# Mutation by mutation: a minibinder for a nucleotidyltransferase domain

The target is Polymerase beta nucleotidyltransferase domain-containing protein, shown here as a sequence that may be one domain of it.

Target sequence: MKVQDYKFYNDLISQIVVEEVWLFGSRARNDNQDRADIDLAIVCHNATTKDWLKLQEIVDNADTLLKIDCIRLDELEDSSDLKLSIIREGVKLYERS

Starting minibinder, 63 residues: QNEREMKIEALARLYAELSDDDLEEEGARAIARLPKARGEKRRKVEIRIEAWRRVDRRRRAAQ

The predicted pose of the binder on its target:
Amino acid sequence: MKVQDYKFYNDLISQIVVEEVWLFGSRARNDNQDRADIDLAIVCHNATTKDWLKLQEIVDNADTLLKIDCIRLDELEDSSDLKLSIIREGVKLYERS
Amino acid sequence: QNEREMKIEALARLYAELSDDDLEEEGARAIARLPKARGEKRRKVEIRIEAWRRVDRRRRAAQ
Repeated sequence: MKVQDYKFYNDLISQIVVEEVWLFGSRARNDNQDRADIDLAIVCHNATTKDWLKLQEIVDNADTLLKIDCIRLDELEDSSDLKLSIIREGVKLYERS
Repeated sequence: QNEREMKIEALARLYAELSDDDLEEEGARAIARLPKARGEKRRKVEIRIEAWRRVDRRRRAAQ
């Protein structure tokens, strides 16, 4: 089942504050096991604290038993190893047009 | 243990930025989820409730 098939994913991208959603980690590298964690990074420059708490709630209520790690990409320093890794190895699943 | 506490502290910092009305609303949402929550989802809800309780208690103590 692809990440895009989950209800929680569609709920996330329905939030107007979500600008981009990136998949990273083993699933983005295609070296994951079938039951690997889902690692997501969200770009949401204009999200308030309440907005971010809502996004985290959507993830927490996800329609899967898999562990989901969800981080805020726009808060990472541009030079951070994690952010560079996501840009290099990640897959942009969503971008608001 | 240490991971749980770090998660509670991170959420408490977010809750501390909310207005009183928004904090009350977030607490009510978390409490409403608890009876339905099982396993890992229940642990996540419990972490949210504990974070909320810390902020709520601090605000009441400051009055």

Every statement about structure or binding below comes from computation, not from an experiment.

## Y15V and E17N

Do Y15V and E17N together leave predicted binding unchanged?

Prediction: No, binding goes down. The parent here is the starting design, and it stays the parent. Both positions are in the binder's helix 1. Val15 is smaller than tyrosine and has no aromatic ring, while Asn17 is shorter than glutamate and carries no charge. Neither the parent nor the mutant has a reliably modelled pose, so no contact can be blamed, and the two mutations can't be separated.

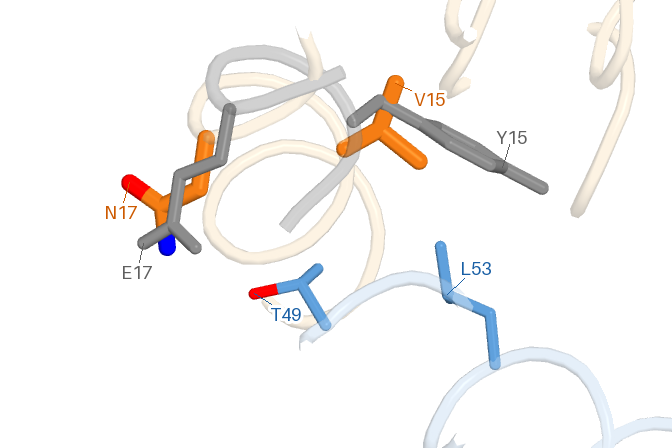
Close-up of Y15V and E17N, with the old side chains in gray, the new ones in orange and target residues Thr49 and Leu53 in blue. Here and below, any dashes link polar atoms that lie close in one sampled model; a bond that most other predictions lack is treated as absent in the text.

## D22R and E25Q

Predict the direction in which D22R plus E25Q shifts affinity for the target.

Prediction: Downward; affinity likely drops, and the parent is kept. Both residues are in the binder's helix 2. D22R turns a negative charge into a positive one, and E25Q removes another negative charge. A plausible inference is that this face of the binder benefits from being acidic, but the pose is too uncertain to show which target residues would respond. The pair doesn't reveal which mutation matters more.

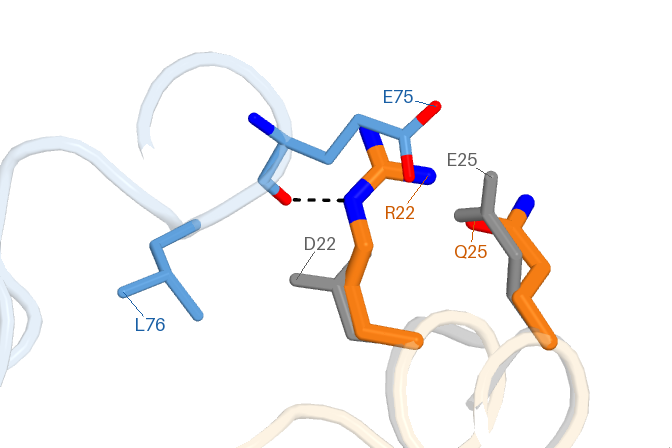
Close-up of D22R and E25Q, with the old binder laid onto the new pose and target residues Glu75 and Leu76 drawn.

## E5Q and R43A

Is predicted binding to the target diminished in the E5Q, R43A mutant?

Prediction: No, it is undiminished; the mutant ranks about level with the parent, which is retained. E5Q, in helix 1, swaps an acid for its neutral look-alike. R43A, in helix 3, cuts a long, charged side chain back to a methyl group. The simplest inference is that neither side chain does much for binding, although opposing effects could also cancel. Without a dependable pose, the contacts can't settle it.

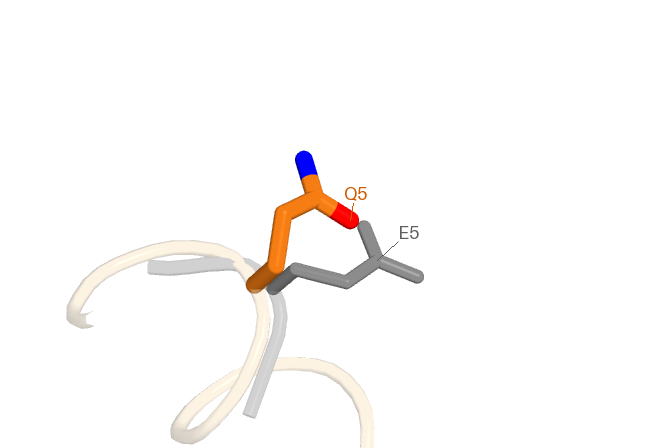
Close-up of E5Q, where no target residue is close enough to be drawn.

## M6R

Does M6R leave predicted binding unchanged?

Prediction: Yes, unchanged, or very nearly so. The parent remains as it was. Position 6 is near the start of helix 1, and the mutation replaces a flexible, nonpolar side chain with a long, positively charged one. So large a change in chemistry with so little effect suggests that this residue lies away from the interface. That is only an inference, since the model doesn't place either version with confidence.

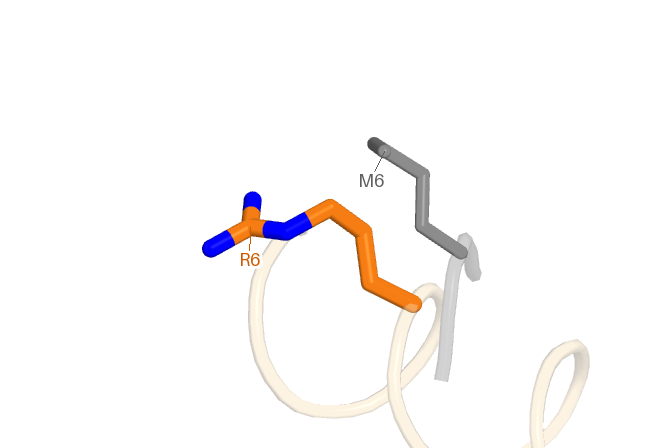
Close-up of M6R, where no target residue is close enough to be drawn.

## L14Y and Y15W

Predict the direction in which L14Y plus Y15W shifts affinity for the target.

Prediction: Downward; affinity likely drops. The parent is not replaced. These neighbors in helix 1 both become bulkier: Tyr14 adds a ring and a hydroxyl where leucine was, and Trp15 is the largest side chain available. Crowding is a reasonable inference, but the contacts are unresolved before and after, and the loss can't be assigned to one mutation.

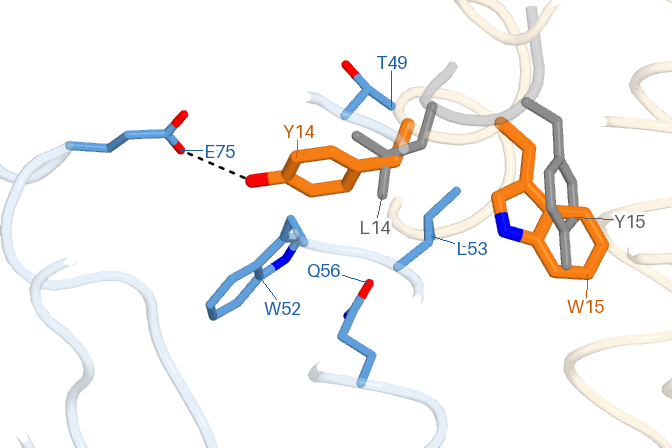
Close-up of L14Y and Y15W, with target residues Thr49, Trp52, Leu53, Gln56 and Glu75 drawn.

## E17T and K41R

Is predicted binding diminished in the E17T, K41R mutant?

Prediction: Yes, diminished, so the parent carries on. E17T, in helix 1, exchanges a long acid for a short, neutral side chain. K41R, in helix 3, keeps the positive charge but changes the shape of the group that carries it. The first is the bigger chemical change, yet that doesn't prove it is the cause. No trustworthy contacts are available to divide the effect between them.

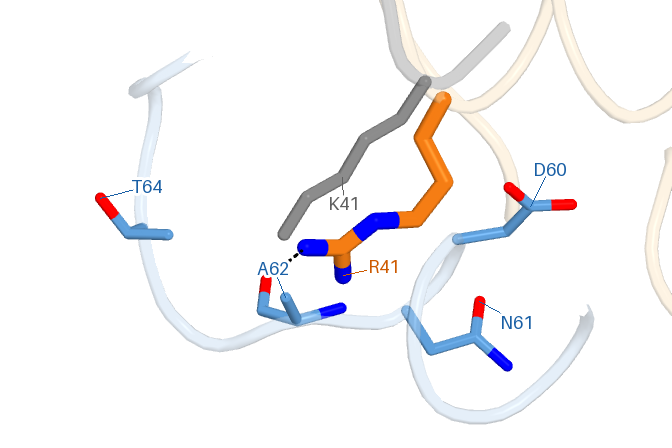
Close-up of K41R, with target residues Asp60, Asn61, Ala62 and Thr64 drawn.

## K44A

Does K44A leave predicted binding unchanged?

Prediction: No, binding goes down. The starting design is still the parent. Lys44 is in helix 3, and alanine removes both its length and its positive charge. Because this is a single mutation, the predicted loss belongs to position 44. The likely inference is that the lysine's charge is useful in this setting, though the uncertain pose doesn't show a partner for it.

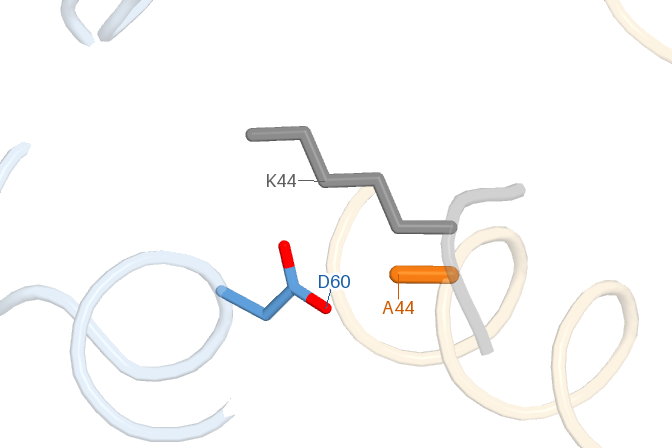
Close-up of K44A, with target residue Asp60 drawn.

## R48L

Predict the direction in which R48L shifts affinity for the target.

Prediction: Downward; affinity likely drops, and Arg48 stays in the parent. This helix 3 residue goes from long, positively charged and rich in hydrogen-bonding groups to purely nonpolar. Leucine can still pack, but it can't form a salt bridge or a side-chain hydrogen bond. Losing those abilities is the probable reason, inferred from chemistry alone because the contacts aren't dependable here.

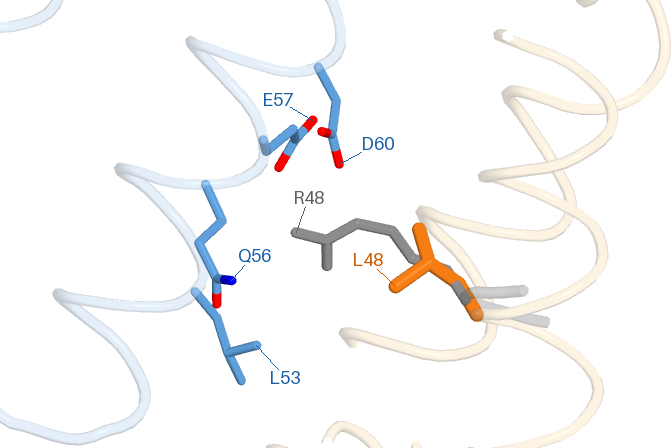
Close-up of R48L, with target residues Leu53, Gln56, Glu57 and Asp60 drawn.

## R29L

Is predicted binding to the target diminished in the R29L mutant?

Prediction: No, it is undiminished; the ranking is about the same, and the parent keeps Arg29. The mutation is in helix 2 and, like R48L, trades a positive charge for a nonpolar side chain. This time the computed ranking barely responds. Removing an arginine evidently isn't predicted to cost the same everywhere, but with no reliable pose the contacts don't explain why this one is tolerated.

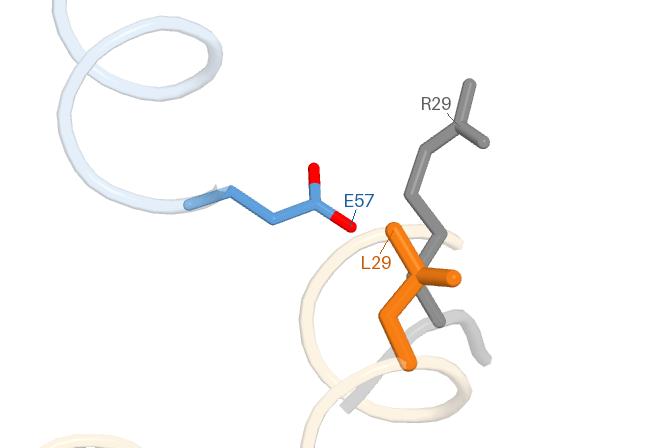
Close-up of R29L, with target residue Glu57 drawn.

## E17Y

Does E17Y leave predicted binding unchanged?

Prediction: No, binding goes down, and Glu17 remains in the parent. Tyrosine puts a bulky aromatic ring in helix 1 where there was a slimmer, negatively charged side chain. With no second mutation involved, the drop can be tied to this position. Size, lost charge or both could be responsible; the unresolved contacts don't distinguish them.

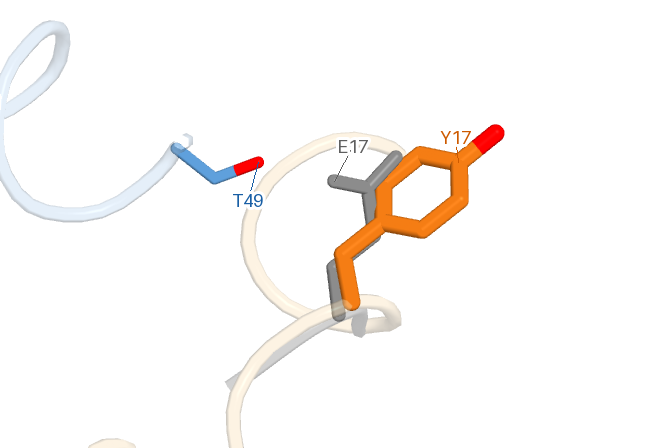
Close-up of E17Y, with target residue Thr49 drawn.

## L18Q

Predict the direction in which L18Q shifts affinity for the target.

Prediction: Downward; affinity likely drops. The parent is unchanged. Leu18 is in the loop after helix 1, and glutamine replaces its nonpolar side chain with a polar one. The inference is that position 18 favors a greasy residue, as it would if it were covered by other nonpolar groups. Neither pose is certain enough to confirm that.

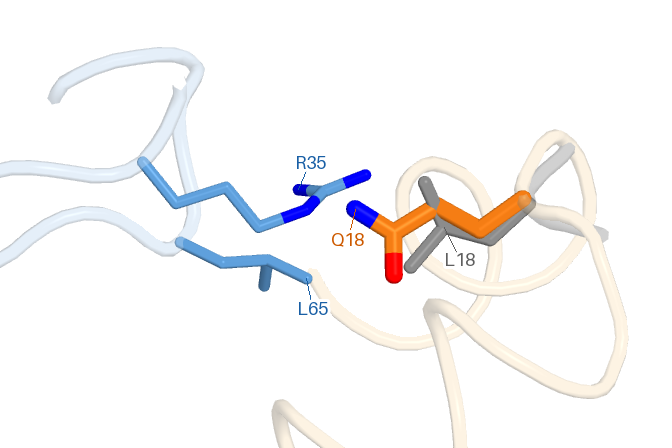
Close-up of L18Q, with the old binder laid onto the new pose and target residues Arg35 and Leu65 drawn.

## D56L

Is predicted binding to the target diminished in the D56L mutant?

Prediction: No; it is enhanced. D56L is carried forward, and this mutant becomes the parent. The mutation, late in helix 3, replaces an acid with a nonpolar side chain. Leu56 has no lasting contact with the target, so the contacts don't explain the gain. An indirect effect within the binder is possible, but that is a guess.

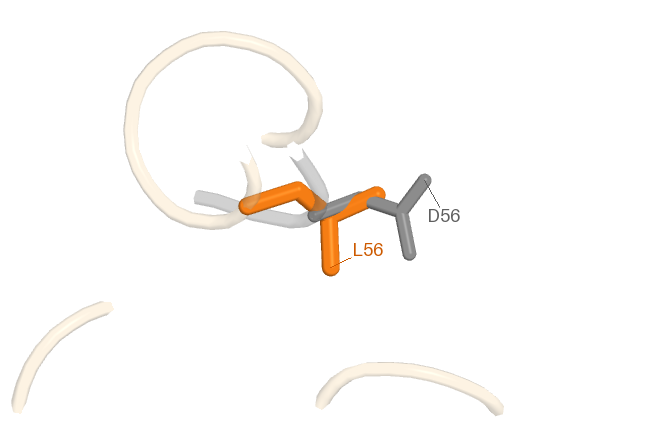
Close-up of D56L, where no target residue is close enough to be drawn.

## L18F

Does L18F leave predicted binding unchanged?

Prediction: No, binding goes down, and by a large margin. Leu18 stays. In the parent it nestles against the target's Thr49, Lys50 and Leu53. Phenylalanine is also nonpolar, but it is larger and flat, and the mutant no longer has a confident pose. The inference is that this spot needs leucine's size and shape as well as its greasiness.

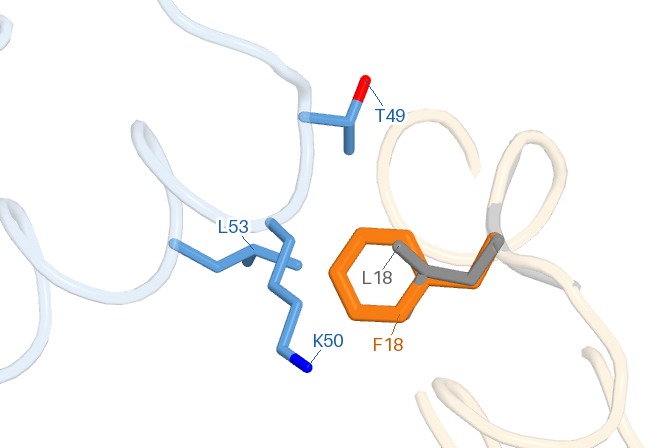
Close-up of L18F, with the mutant laid onto the earlier design's pose and target residues Thr49, Lys50 and Leu53 drawn.

## Y15F

Predict the direction in which Y15F shifts affinity for the target.

Prediction: Upward; affinity likely rises. Y15F joins D56L in the new parent. Tyr15 sits against the target's Leu53, and Phe15 does the same without the polar hydroxyl, which plausibly suits a leucine neighbor better. Elsewhere, the binder's Arg48 gains a side-chain hydrogen bond to the backbone of Leu53 but gives up its salt bridge with Asp60.

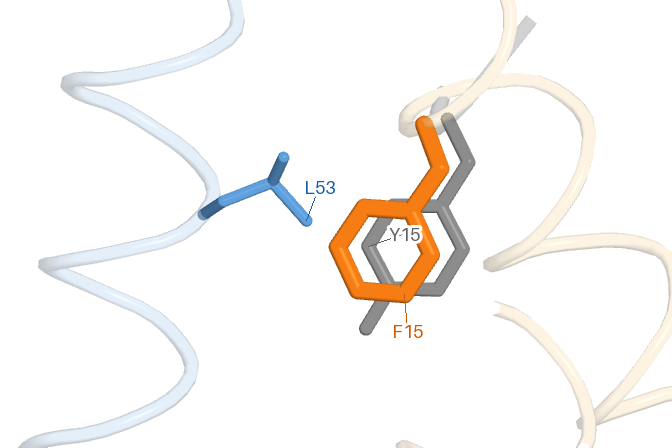
Close-up of Y15F, with target residue Leu53 drawn.

## E25K and R48Q

Is predicted binding diminished in the E25K, R48Q mutant?

Prediction: Yes, diminished, and severely. The parent is kept. In it, Glu25 forms a salt bridge with the target's Lys50, and Arg48 hydrogen-bonds to the backbone of Leu53. E25K would set one positive charge against another, while R48Q shortens the side chain and removes its charge. Both changes plausibly hurt, but the mutant's pose is no longer reliable and the shares can't be told apart.

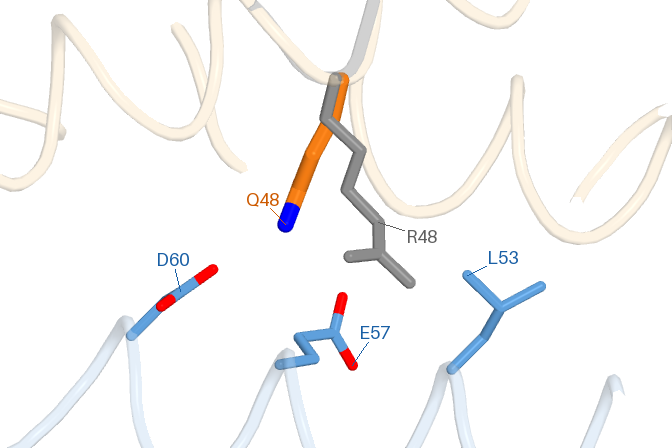
Close-up of R48Q, with the mutant laid onto the earlier design's pose and target residues Leu53, Glu57 and Asp60 drawn.

## E26M and E40R

Do E26M and E40R together leave predicted binding unchanged?

Prediction: No, binding goes up, and strongly. Both mutations enter the parent, alongside D56L and Y15F. Glu26 has only a weak brush with Lys50 and Leu53, whereas Met26 rests against Leu53 and Lys54. Glu40 has no stable contact; Arg40 hydrogen-bonds through its side chain to the backbone of Leu65 and lies along Lys67. Binder residues Glu25 and Arg48 also gain salt bridges, with Lys54 and Glu57 respectively. Better nonpolar contact and new polar contacts are the likely reasons, but the gain belongs to the pair.

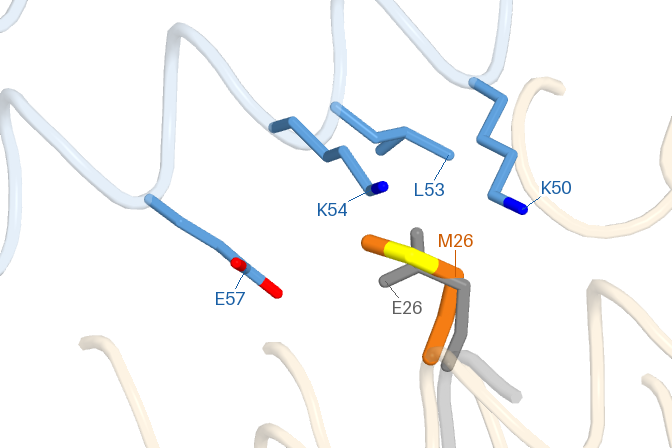
Close-up of E26M, with target residues Lys50, Leu53, Lys54 and Glu57 drawn.

## E17Q and K44A

Predict the direction in which E17Q plus K44A shifts affinity for the target.

Prediction: Neither direction; affinity likely unchanged. The parent keeps Glu17 and Lys44. Gln17 preserves both the hydrogen bond and the packing with Thr49, so the charge seems dispensable there. Ala44 still touches Asp60 but loses Lys44's salt bridge to it and the hydrogen bond to the backbone of Ile68. The contacts don't explain why that loss goes unpunished.

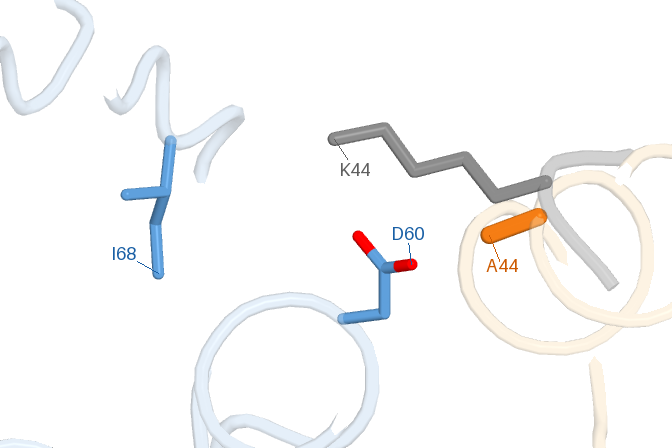
Close-up of K44A, with target residues Asp60 and Ile68 drawn.

## K7R

Is predicted binding to the target diminished in the K7R mutant?

Prediction: No, it is undiminished; the two rank about equally, and Lys7 stays in the parent. Lysine at this helix 1 position has no stable target contact. Arginine keeps the positive charge but comes near Lys67, a like charge that offers no attraction. The inference is that this contact is too minor to shift the ranking.

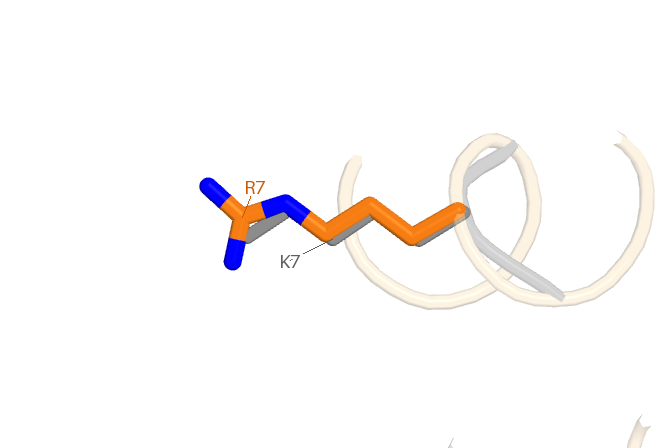
Close-up of K7R, where no target residue is close enough to be drawn.

## R33N

Does R33N leave predicted binding unchanged?

Prediction: No, binding goes down, and the parent stands. Arg33, in helix 2, is only loosely near Glu57, Asp60 and Asn61. Asn33 packs against Asn61, but it removes a positive charge near two acids, a plausible cost. The salt bridges from Glu25 to Lys54 and from Arg48 to Glu57 also disappear, while Arg29 and Arg48 now pack against Glu57.

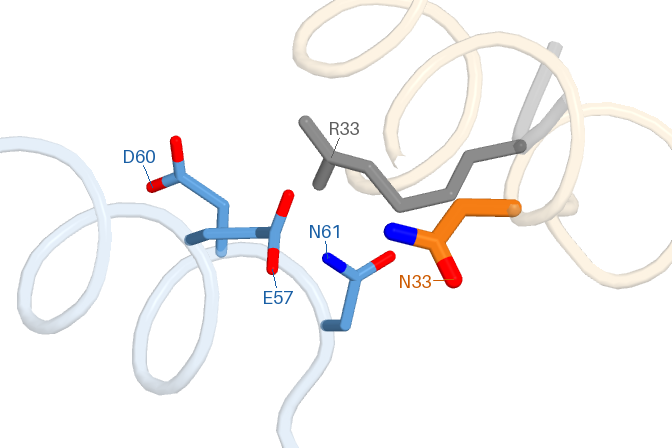
Close-up of R33N, with target residues Glu57, Asp60 and Asn61 drawn.

## The final design

The best design overall is the parent carrying D56L, Y15F, E26M and E40R. It ranks far above the starting design, and its modelled interface is confident.

Final design: QNEREMKIEALARLFAELSDDDLEEMGARAIARLPKARGRKRRKVEIRIEAWRRVLRRRRAAQ

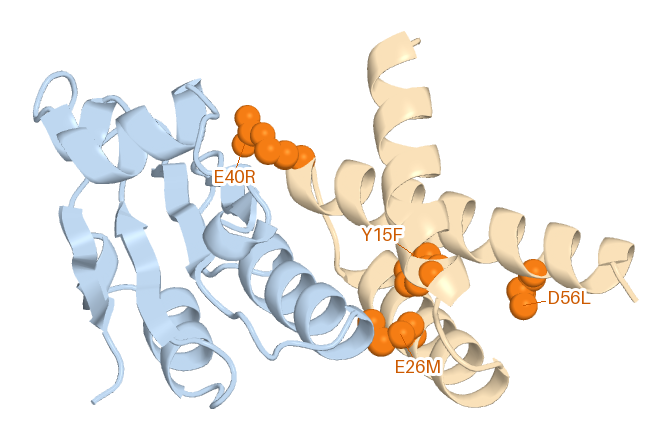
The whole final complex, with the target in pale blue, the binder in pale orange and the side chains that differ from the start as orange spheres.

## What this target wants from a binder

The predicted site centers on the target's helical stretch from Thr49 to Asn61, plus the loop that follows. Leu53 is its greasy anchor. The predictions favor nonpolar side chains around it: Leu14, Phe15, Leu18 and Met26. Fit matters as much as greasiness, since position 18 tolerates neither glutamine nor phenylalanine.

Charges should be complementary. Asp22 and Glu25 face the target's lysines, Lys50 and Lys54, so acids suit these positions; the mutants that changed them rank lower, though always with two mutations at once. Lys44 and Arg48 face Asp60 and Glu57, where positive charge fits. Losing Arg48 is predicted to hurt, while K44A hurts in one background and not in another, alongside E17Q. Arg33 is favored over asparagine, but Arg29 looks replaceable, at least in the starting design.

Position 17 wants a side chain that can hydrogen-bond to Thr49. Glutamate and glutamine both manage it, while tyrosine ranks lower. Arg40 and Lys41 reach the backbone of the loop at Leu65 and Ala62, so long, positively charged side chains look useful there, though neither position was tested alone.

The predictions advise against bulky swaps at tight nonpolar spots, and against removing or reversing charges that already have an opposite partner. They also leave a caution: D56L helps without touching the target, so contacts alone don't account for every gain.